Antibody Fv variants against a Snodgrassella Cro/Cl family regulator

The site on this Cro/Cl family transcriptional regulator from Snodgrassella poses a problem of mixed chemistry. Nonpolar side chains on its helices lie among amides and acids, so a binder must cover greasy surface while compensating the polar groups it takes out of water. None of the binders here has been made or tested, and all structures and outcomes are computed.

Target sequence: MELKSYLSQERGRSTNMARALNTSPGFITMIANGRKAVPPQKAVAIEQYTNGLVTRKDLRPLDYAKFWPELAD

Starting Fv: VH: EVQLVQSGAEVKKPGSSVKVSCKASGYIFNYYHLSWVRQAPGQGLEWMGEIVILFGFTYYAQKFQGRVTITADESTSTAYMELSSLRSEDTAVYYCARVSLSPGATLDYWGQGTLVTVSS VL: NFMLTQPHSVSESPGKTVTISCTRSSGSIGSSFVQWYQQRPGSAPTTVIYRNTNRPSGVPDRFSGSIDSSSNSASLTISGLKTEDEADYYCQSRDYSKYVFVFGGGTKLTVL

The predicted pose of the binder on its target:
Amino acid sequence: MELKSYLSQERGRSTNMARALNTSPGFITMIANGRKAVPPQKAVAIEQYTNGLVTRKDLRPLDYAKFWPELAD
Amino acid sequence: EVQLVQSGAEVKKPGSSVKVSCKASGYIFNYYHLSWVRQAPGQGLEWMGEIVILFGFTYYAQKFQGRVTITADESTSTAYMELSSLRSEDTAVYYCARVSLSPGATLDYWGQGTLVTVSS
Amino acid sequence: NFMLTQPHSVSESPGKTVTISCTRSSGSIGSSFVQWYQQRPGSAPTTVIYRNTNRPSGVPDRFSGSIDSSSNSASLTISGLKTEDEADYYCQSRDYSKYVFVFGGGTKLTVL
Repeated sequence: MELKSYLSQERGRSTNMARALNTSPGFITMIANGRKAVPPQKAVAIEQYTNGLVTRKDLRPLDYAKFWPELAD
Repeated sequence: EVQLVQSGAEVKKPGSSVKVSCKASGYIFNYYHLSWVRQAPGQGLEWMGEIVILFGFTYYAQKFQGRVTITADESTSTAYMELSSLRSEDTAVYYCARVSLSPGATLDYWGQGTLVTVSS
Repeated sequence: NFMLTQPHSVSESPGKTVTISCTRSSGSIGSSFVQWYQQRPGSAPTTVIYRNTNRPSGVPDRFSGSIDSSSNSASLTISGLKTEDEADYYCQSRDYSKYVFVFGGGTKLTVL
């Protein structure tokens, strides 16, 4: 599922995710809207935080296989 | 090489507790979840619970809620499963397994299993 | 939670094809991915299919997975059966509403 969709399902998800990732809600909003690239390490953490609902492929759809060759189809 | 090496077999009395360890190597420990699955003699696989190591979140099957505790020590790359108030029905092989979330929440590597025998 | 129902046992001759079914009791089979595990006697399970249809590296292409929405089921198909395929097979899916894993009851494959 897309990060933006995940965050829109309940109030406070951006704030809670930002707290867990030790970052700001503004940063989470920027990456969800595509205004900032998701760093590879943050992509792993978001996948873990969402228990796989938002994947590394969802977060970096154009180049995930470059960072994680094991995920390439 | 990904490896999950579990602690040795244990014989326990009813009413006691057991703590099984699972030492991970060959990957970044907190990049994956870790599940515990048991198998009673002649029976199927039974999921017990999972830890999200990076955040310390735990999820337990309802059957084991209140009796199972799953923990992890990132400094030693070791996960633990403790089952309390043991009964003879808890006699089983206990497995740890790595959870890969991107390929659909797959248990992609398994430990060798730990036989826990509960007898009077 | 939903349940995954498998036949208790199946048997077939070497060189033939067998299909093992995995039927979901409630909700759509397509709402989450299905994995298949092989367990030989005395050994830990190993993955033979993930994400409904994909084979891990080292798993022969005679193993295939499929989904059937009309019967609300997944299937593991093994063609060109070999005696080494004699094992227990489990399907598994995830209930994302509660973040739990669900295993099928297991199927004993006998190769006669």

Binder residues carry HC or LC for the heavy or light chain, and residues without a chain label belong to the target. Numbering is sequential along each chain and follows no antibody scheme.

In the starting model, HC Val52, HC Leu54, HC Phe55 and HC Phe57 of CDR-H2 together cover the helical patch around target Ala45, Gln48 and Tyr49. HC His33 hydrogen-bonds to Gln48 and Asn51, and HC Leu101 lies where that helix turns into a loop. CDR-L3 meets Asn51 and Leu53, while LC Arg51 forms a salt bridge with Asp73.

Step 1. When HC Tyr32→Arg, HC Val52→Ile and LC Tyr96→Phe are introduced, the complex is predicted to be far weaker. Beforehand, HC Tyr32 grazes target Gln48 and Glu70, HC Val52 rests against Gln48, and LC Tyr96 against Leu53. The variant cannot be placed reliably on the target, so contacts do not explain the loss. The starting design stays.

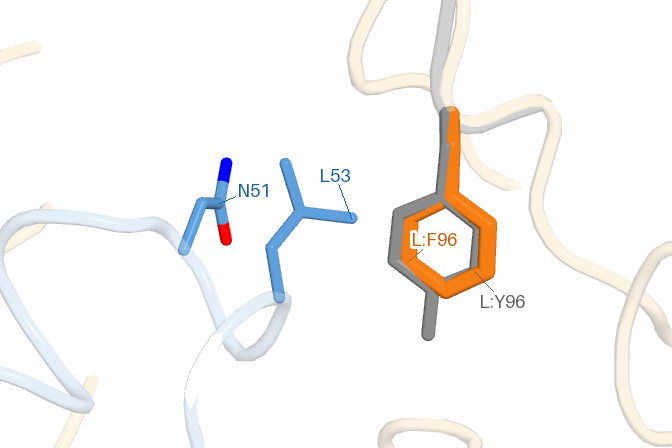
LC Tyr96→Phe laid onto the earlier pose near target Asn51 and Leu53, with the old side chain gray, the new one orange and target residues blue. In every panel, a dashed line is a polar contact in that particular model; only those that persist from model to model count as bonds in the text.

Step 2. HC Pro103→Arg, within CDR-H3, is predicted to favor binding strongly. The proline makes no lasting contact, whereas arginine forms a salt bridge with target Asp73. Pairing a long, positive side chain with this acid probably accounts for the gain. Elsewhere, HC Tyr59 replaces LC Arg94 as a hydrogen-bond partner of Asn51. The change is carried forward.

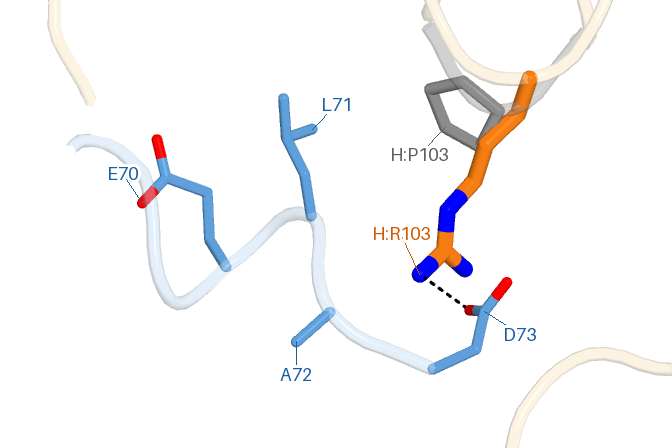
HC Pro103→Arg with target Glu70, Leu71, Ala72 and Asp73.

Step 3. Against the best design so far, the variant with HC Leu101→Tyr, HC Arg103→Trp and LC Tyr96→Lys loses heavily on predicted affinity. It replaces the leucine covering target Glu47, Gln48, Asn51 and Gly52, and removes the charge paired with Asp73. Either could matter, but no trustworthy pose emerges to show what the new side chains do. None is kept.

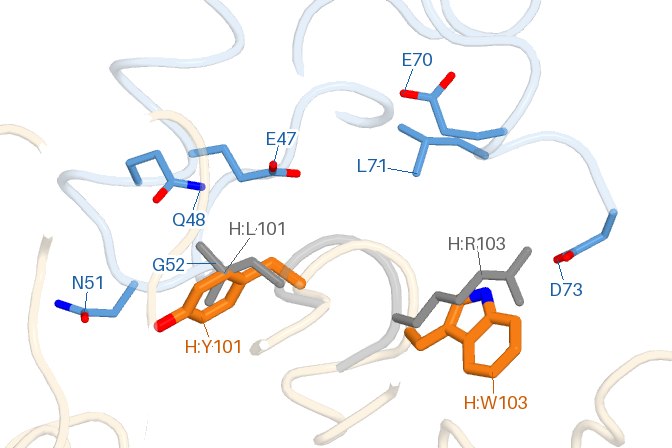
HC Leu101→Tyr and HC Arg103→Trp laid onto the earlier pose, with target Glu47, Gln48, Asn51 and Asp73.

Step 4. The set HC Leu54→Phe and LC Tyr50→His roughly matches the best design so far in predicted binding. Phenylalanine covers target Ala45 and Gln48 just as leucine does, which suggests that either nonpolar shape serves. In the framework, histidine gives up the hydrogen bond from LC Tyr50 to Asp73. Neither change is adopted.

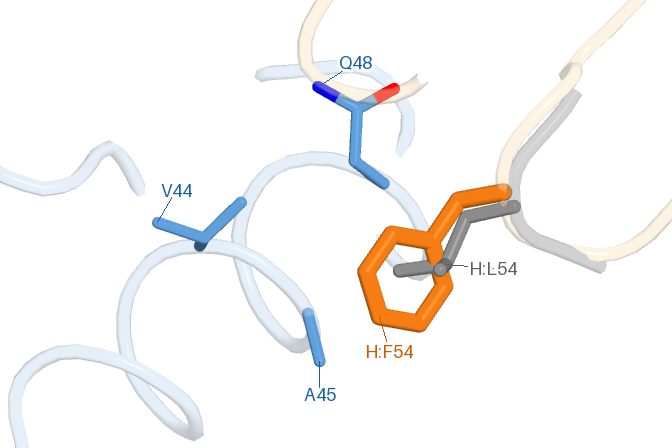
HC Leu54→Phe with target Val44, Ala45 and Gln48.

Step 5. Should HC Tyr32→Met and HC Phe55→Trp be made, recognition of the target is expected to deteriorate sharply. Methionine loses the tyrosine's light contact with target Gln48, Arg56 and Glu70. Tryptophan retains the packing against Ala20, Leu21, Ala45, Gln48 and Tyr49 and adds a hydrogen bond to the Ala45 backbone. However, HC His33 loses its bond to the Gln48 backbone, and Asn51 changes partners. The larger ring may shift the fit, though its effect cannot be separated from the methionine's. Both are dropped.

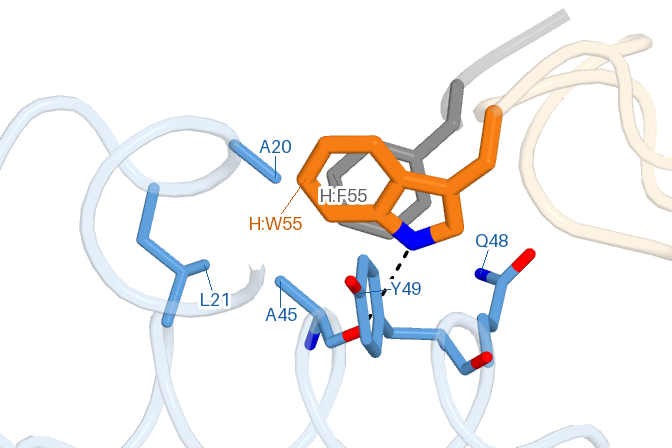
HC Phe55→Trp with target Ala20, Leu21, Ala45, Gln48 and Tyr49.

Step 6. With HC His33→Pro and HC Ser100→Phe introduced, the modelled complex is tighter. Proline gives up the histidine's hydrogen bonds to target Gln48 and only brushes it, while phenylalanine reaches Leu71 from a position where serine has no stable contact. HC Glu50 and LC Arg94 take over from HC Tyr59 in bonding to Asn51. New nonpolar packing plausibly outweighs the lost bonds, but neither change is tried alone. Both are carried forward.

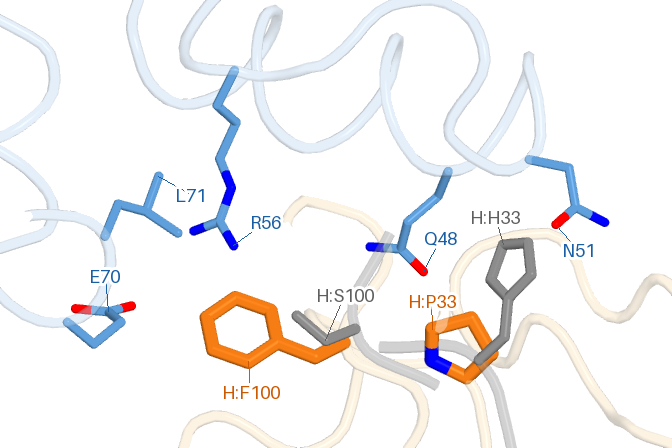
HC His33→Pro and HC Ser100→Phe with target Gln48, Asn51, Glu70 and Leu71.

Step 7. HC Pro33→Asp, within CDR-H1, is predicted to disfavor binding strongly. Proline skims target Gln48, and aspartate skims Gln48 and Asn51, so the contacts alone explain little. A carboxylate may pay for leaving water without finding a partner, or the loop may lose a useful shape. Proline stays.

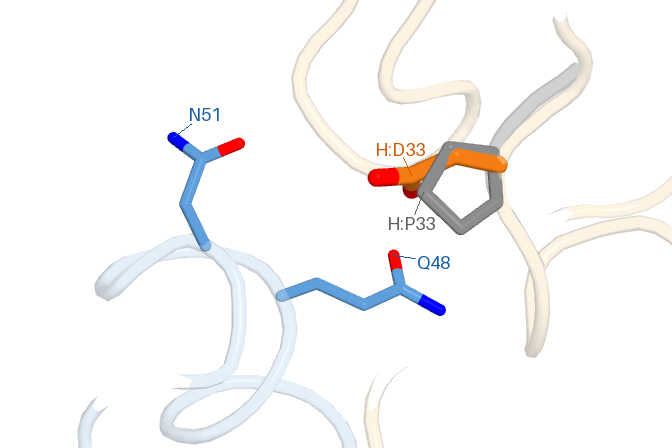
HC Pro33→Asp with target Gln48 and Asn51.

Step 8. Against the best design so far, the HC Val52→Tyr variant loses on computed affinity. Tyrosine keeps the valine's contact with target Gln48 and extends to Asn51, where it makes a hydrogen bond. HC Glu50 and LC Arg94 lose their own bonds to Asn51, so the bulky ring seems to displace more useful partners. Valine is retained.

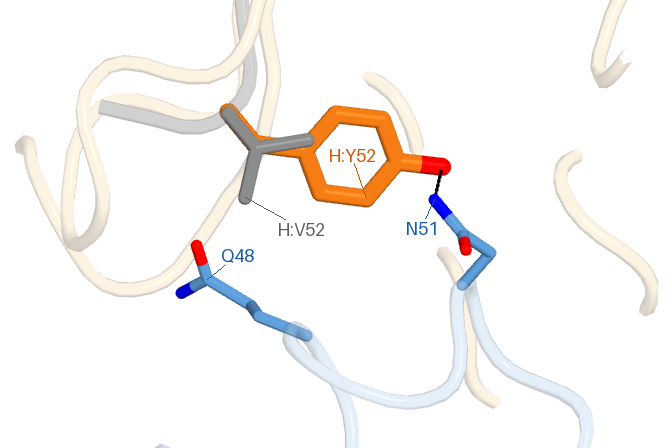
HC Val52→Tyr with target Gln48 and Asn51.

Step 9. The set HC Leu54→Gln, HC Ser102→Gln and LC Arg94→Thr is predicted to underperform the best design so far by a wide margin. HC Gln54 gains a hydrogen bond to target Gln48 but leaves Ala45. HC Gln102 stays on Leu71 and trades the serine's bond to Glu47 for contact with Thr55. Threonine loses the arginine's bond to Asn51, and bonds from HC Glu50 to Asn51 and HC Arg103 to the Glu70 backbone also go. The cost may be spread across these losses, and the set is discarded.

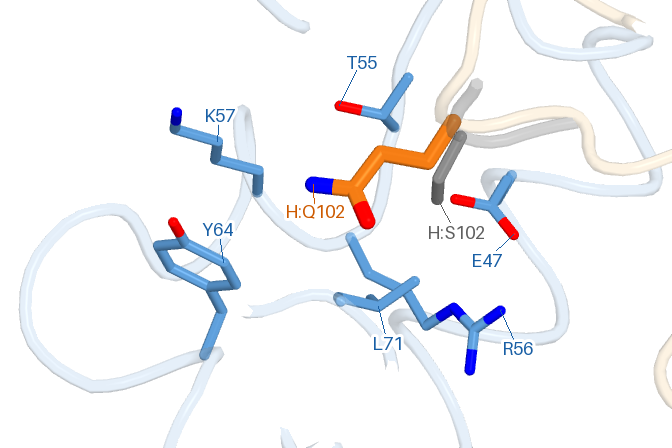
HC Ser102→Gln with target Glu47, Thr55 and Leu71.

Step 10. Should HC Glu50→Lys, HC Leu101→Ile and HC Arg103→Tyr be made, predicted recognition falls steeply. Lysine still hydrogen-bonds to target Asn51, but isoleucine lacks the leucine's contact with that residue. Tyrosine lies against Leu71 and bonds to the Glu70 and Leu71 backbone, yet cannot form the salt bridge to Asp73. Given step 2, the missing charge is a likely contributor. The best design so far stands.

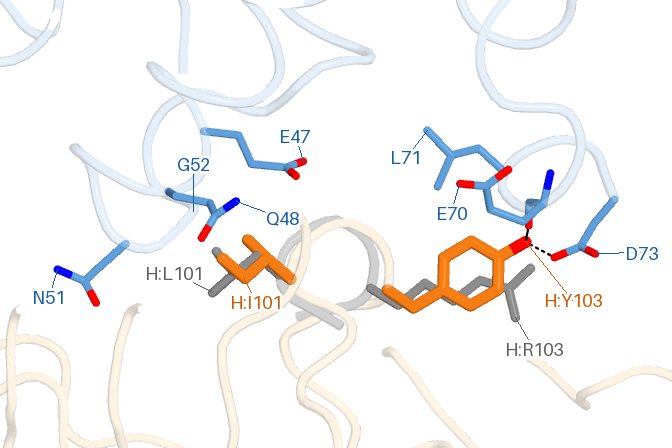
HC Leu101→Ile and HC Arg103→Tyr with target Gln48, Asn51, Glu70, Leu71 and Asp73.

Step 11. When LC Tyr50→His is introduced alone, the complex is predicted to be about as tight as before. The hydrogen bond to target Asp73 disappears, as does the one from HC Glu50 to Asn51. As in step 4, the tyrosine's bond appears dispensable, perhaps because HC Arg103 still pairs with the acid. The change is not adopted.

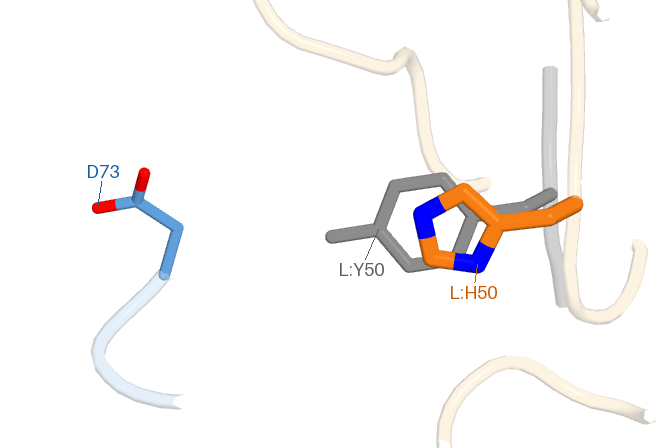
LC Tyr50→His with target Asp73.

Step 12. HC Asn30→Gln and HC Tyr31→Trp, both within CDR-H1, are computed to disfavor binding. The backbone hydrogen bond from HC Asn30 to target Gln48 gives way to a glancing contact. Tryptophan preserves the tyrosine's packing against Val44 and its backbone bond to Gln48. The larger residues may seat the loop less well, a loss apparently not offset by a new bond from HC Ser102 to Arg56. Neither is kept.

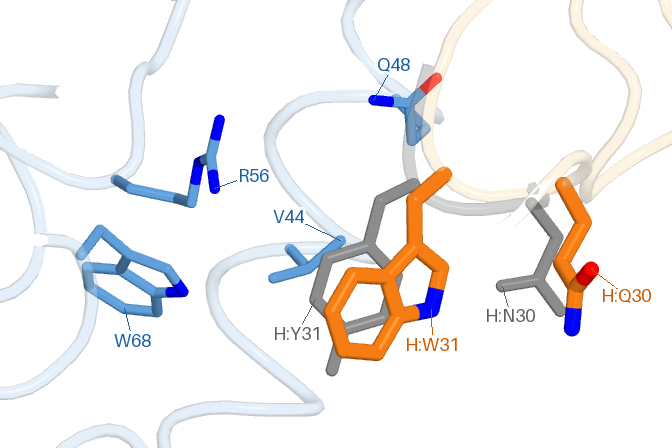
HC Asn30→Gln and HC Tyr31→Trp with target Val44, Gln48, Arg56 and Trp68.

Step 13. Against the best design so far, the variant with HC Val52→Asn and HC Ser102→Trp loses badly on predicted affinity. Asparagine exchanges packing against target Gln48 for a bond to its backbone. Tryptophan spreads over Thr55, Lys57, Tyr64 and Leu71 but forfeits the bond to Glu47. As in step 9, HC Glu50 and HC Arg103 lose hydrogen bonds, hinting that bulk at HC position 102 disturbs the wider fit. The pair is set aside.

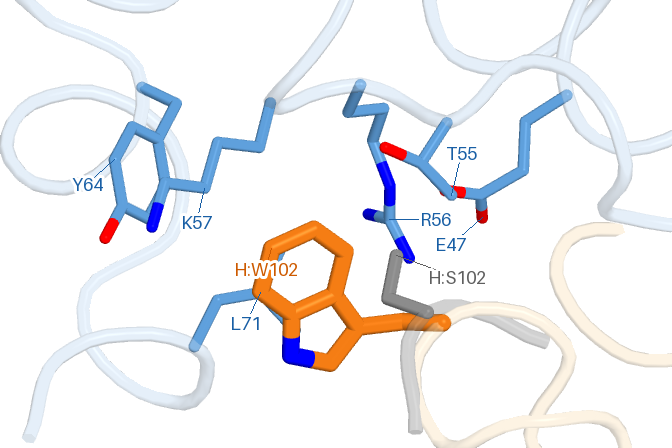
HC Ser102→Trp with target Glu47, Thr55, Lys57, Tyr64 and Leu71.

Step 14. The set HC Tyr32→Ala and HC Leu101→Ser underperforms the best design so far in modelled binding. HC Tyr32 by now hydrogen-bonds to target Glu70, which alanine's methyl group cannot do. Serine touches only Glu47 of the patch that leucine covers, and Asn51 loses its bonds to HC Glu50 and LC Arg94. Although HC Pro33 settles against Gln48, the smaller side chains probably leave the interface underfilled. Both changes are dropped.

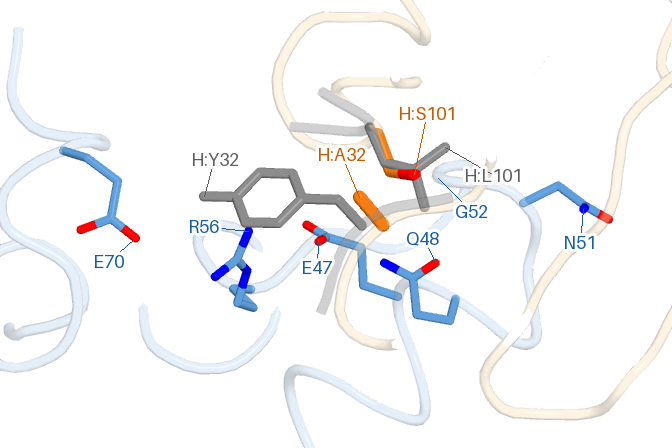
HC Tyr32→Ala and HC Leu101→Ser with target Glu47, Gln48, Asn51, Gly52 and Glu70.

Step 15. Should HC Phe57→Trp, HC Ala105→Pro and LC Tyr99→Arg be made, recognition is expected to improve. Tryptophan takes the phenylalanine's place against target Tyr49. Arginine keeps the tyrosine's contact with Asn51 and adds a hydrogen bond to the Tyr49 backbone. HC position 105 makes no persistent contact either way, though proline may stiffen CDR-H3. Elsewhere, HC Ser102 trades its Glu47 bond for contact with Thr55, and Asn51 gains packing from LC Tyr96 while losing its bond to HC Glu50. The credit cannot be divided, and all three changes are kept.

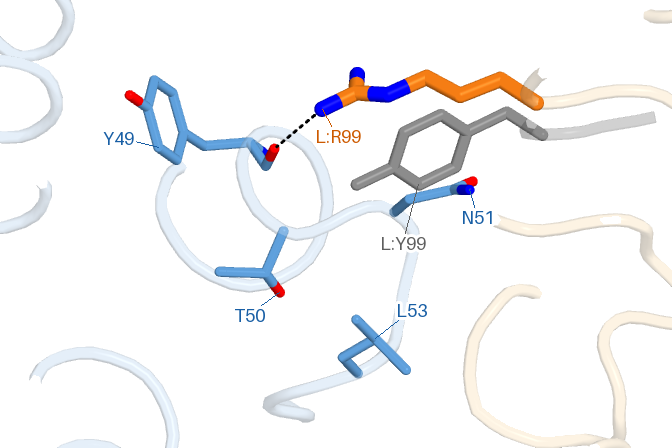
LC Tyr99→Arg with target Tyr49, Thr50, Asn51 and Leu53.

The design from step 15 is the best overall, with a confidently modelled interface and far better predicted binding than the start. It carries HC His33→Pro, HC Phe57→Trp, HC Ser100→Phe, HC Pro103→Arg, HC Ala105→Pro and LC Tyr99→Arg.

Final Fv: VH: EVQLVQSGAEVKKPGSSVKVSCKASGYIFNYYPLSWVRQAPGQGLEWMGEIVILFGWTYYAQKFQGRVTITADESTSTAYMELSSLRSEDTAVYYCARVFLSRGPTLDYWGQGTLVTVSS VL: NFMLTQPHSVSESPGKTVTISCTRSSGSIGSSFVQWYQQRPGSAPTTVIYRNTNRPSGVPDRFSGSIDSSSNSASLTISGLKTEDEADYYCQSRDYSKRVFVFGGGTKLTVL

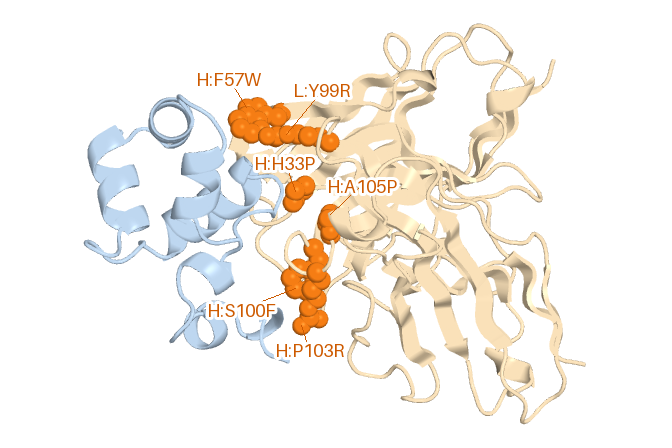
The final complex, with the target pale blue, the binder pale orange and side chains that differ from the start as orange spheres.

The predictions most clearly favor a positive charge facing target Asp73, supplied by HC Arg103. They also favor nonpolar cover on the helices: compact HC Val52 on Gln48, leucine or phenylalanine at HC position 54 on Ala45, HC Phe55 against Leu21 and Tyr49, and aromatic rings at HC positions 57 and 100 on Tyr49 and Leu71 respectively. HC Leu101 spans the turn from Glu47 to Gly52. In the favored arrangement, Gln48 bonds to the CDR-H1 backbone, Glu70 to HC Tyr32, Asn51 to LC Arg94 and the Tyr49 backbone to LC Arg99. Most of these preferences rest on grouped changes and are correspondingly less certain.

Single changes argue against aspartate at HC position 33 and tyrosine at HC position 52. Grouped ones suggest avoiding extra bulk at HC positions 55 and 102, and leaving HC Tyr32, HC Leu101 and HC Arg103 in place. An added hydrogen bond is a poor guide by itself, since several variants gain one while losing existing contacts and are predicted to bind more weakly.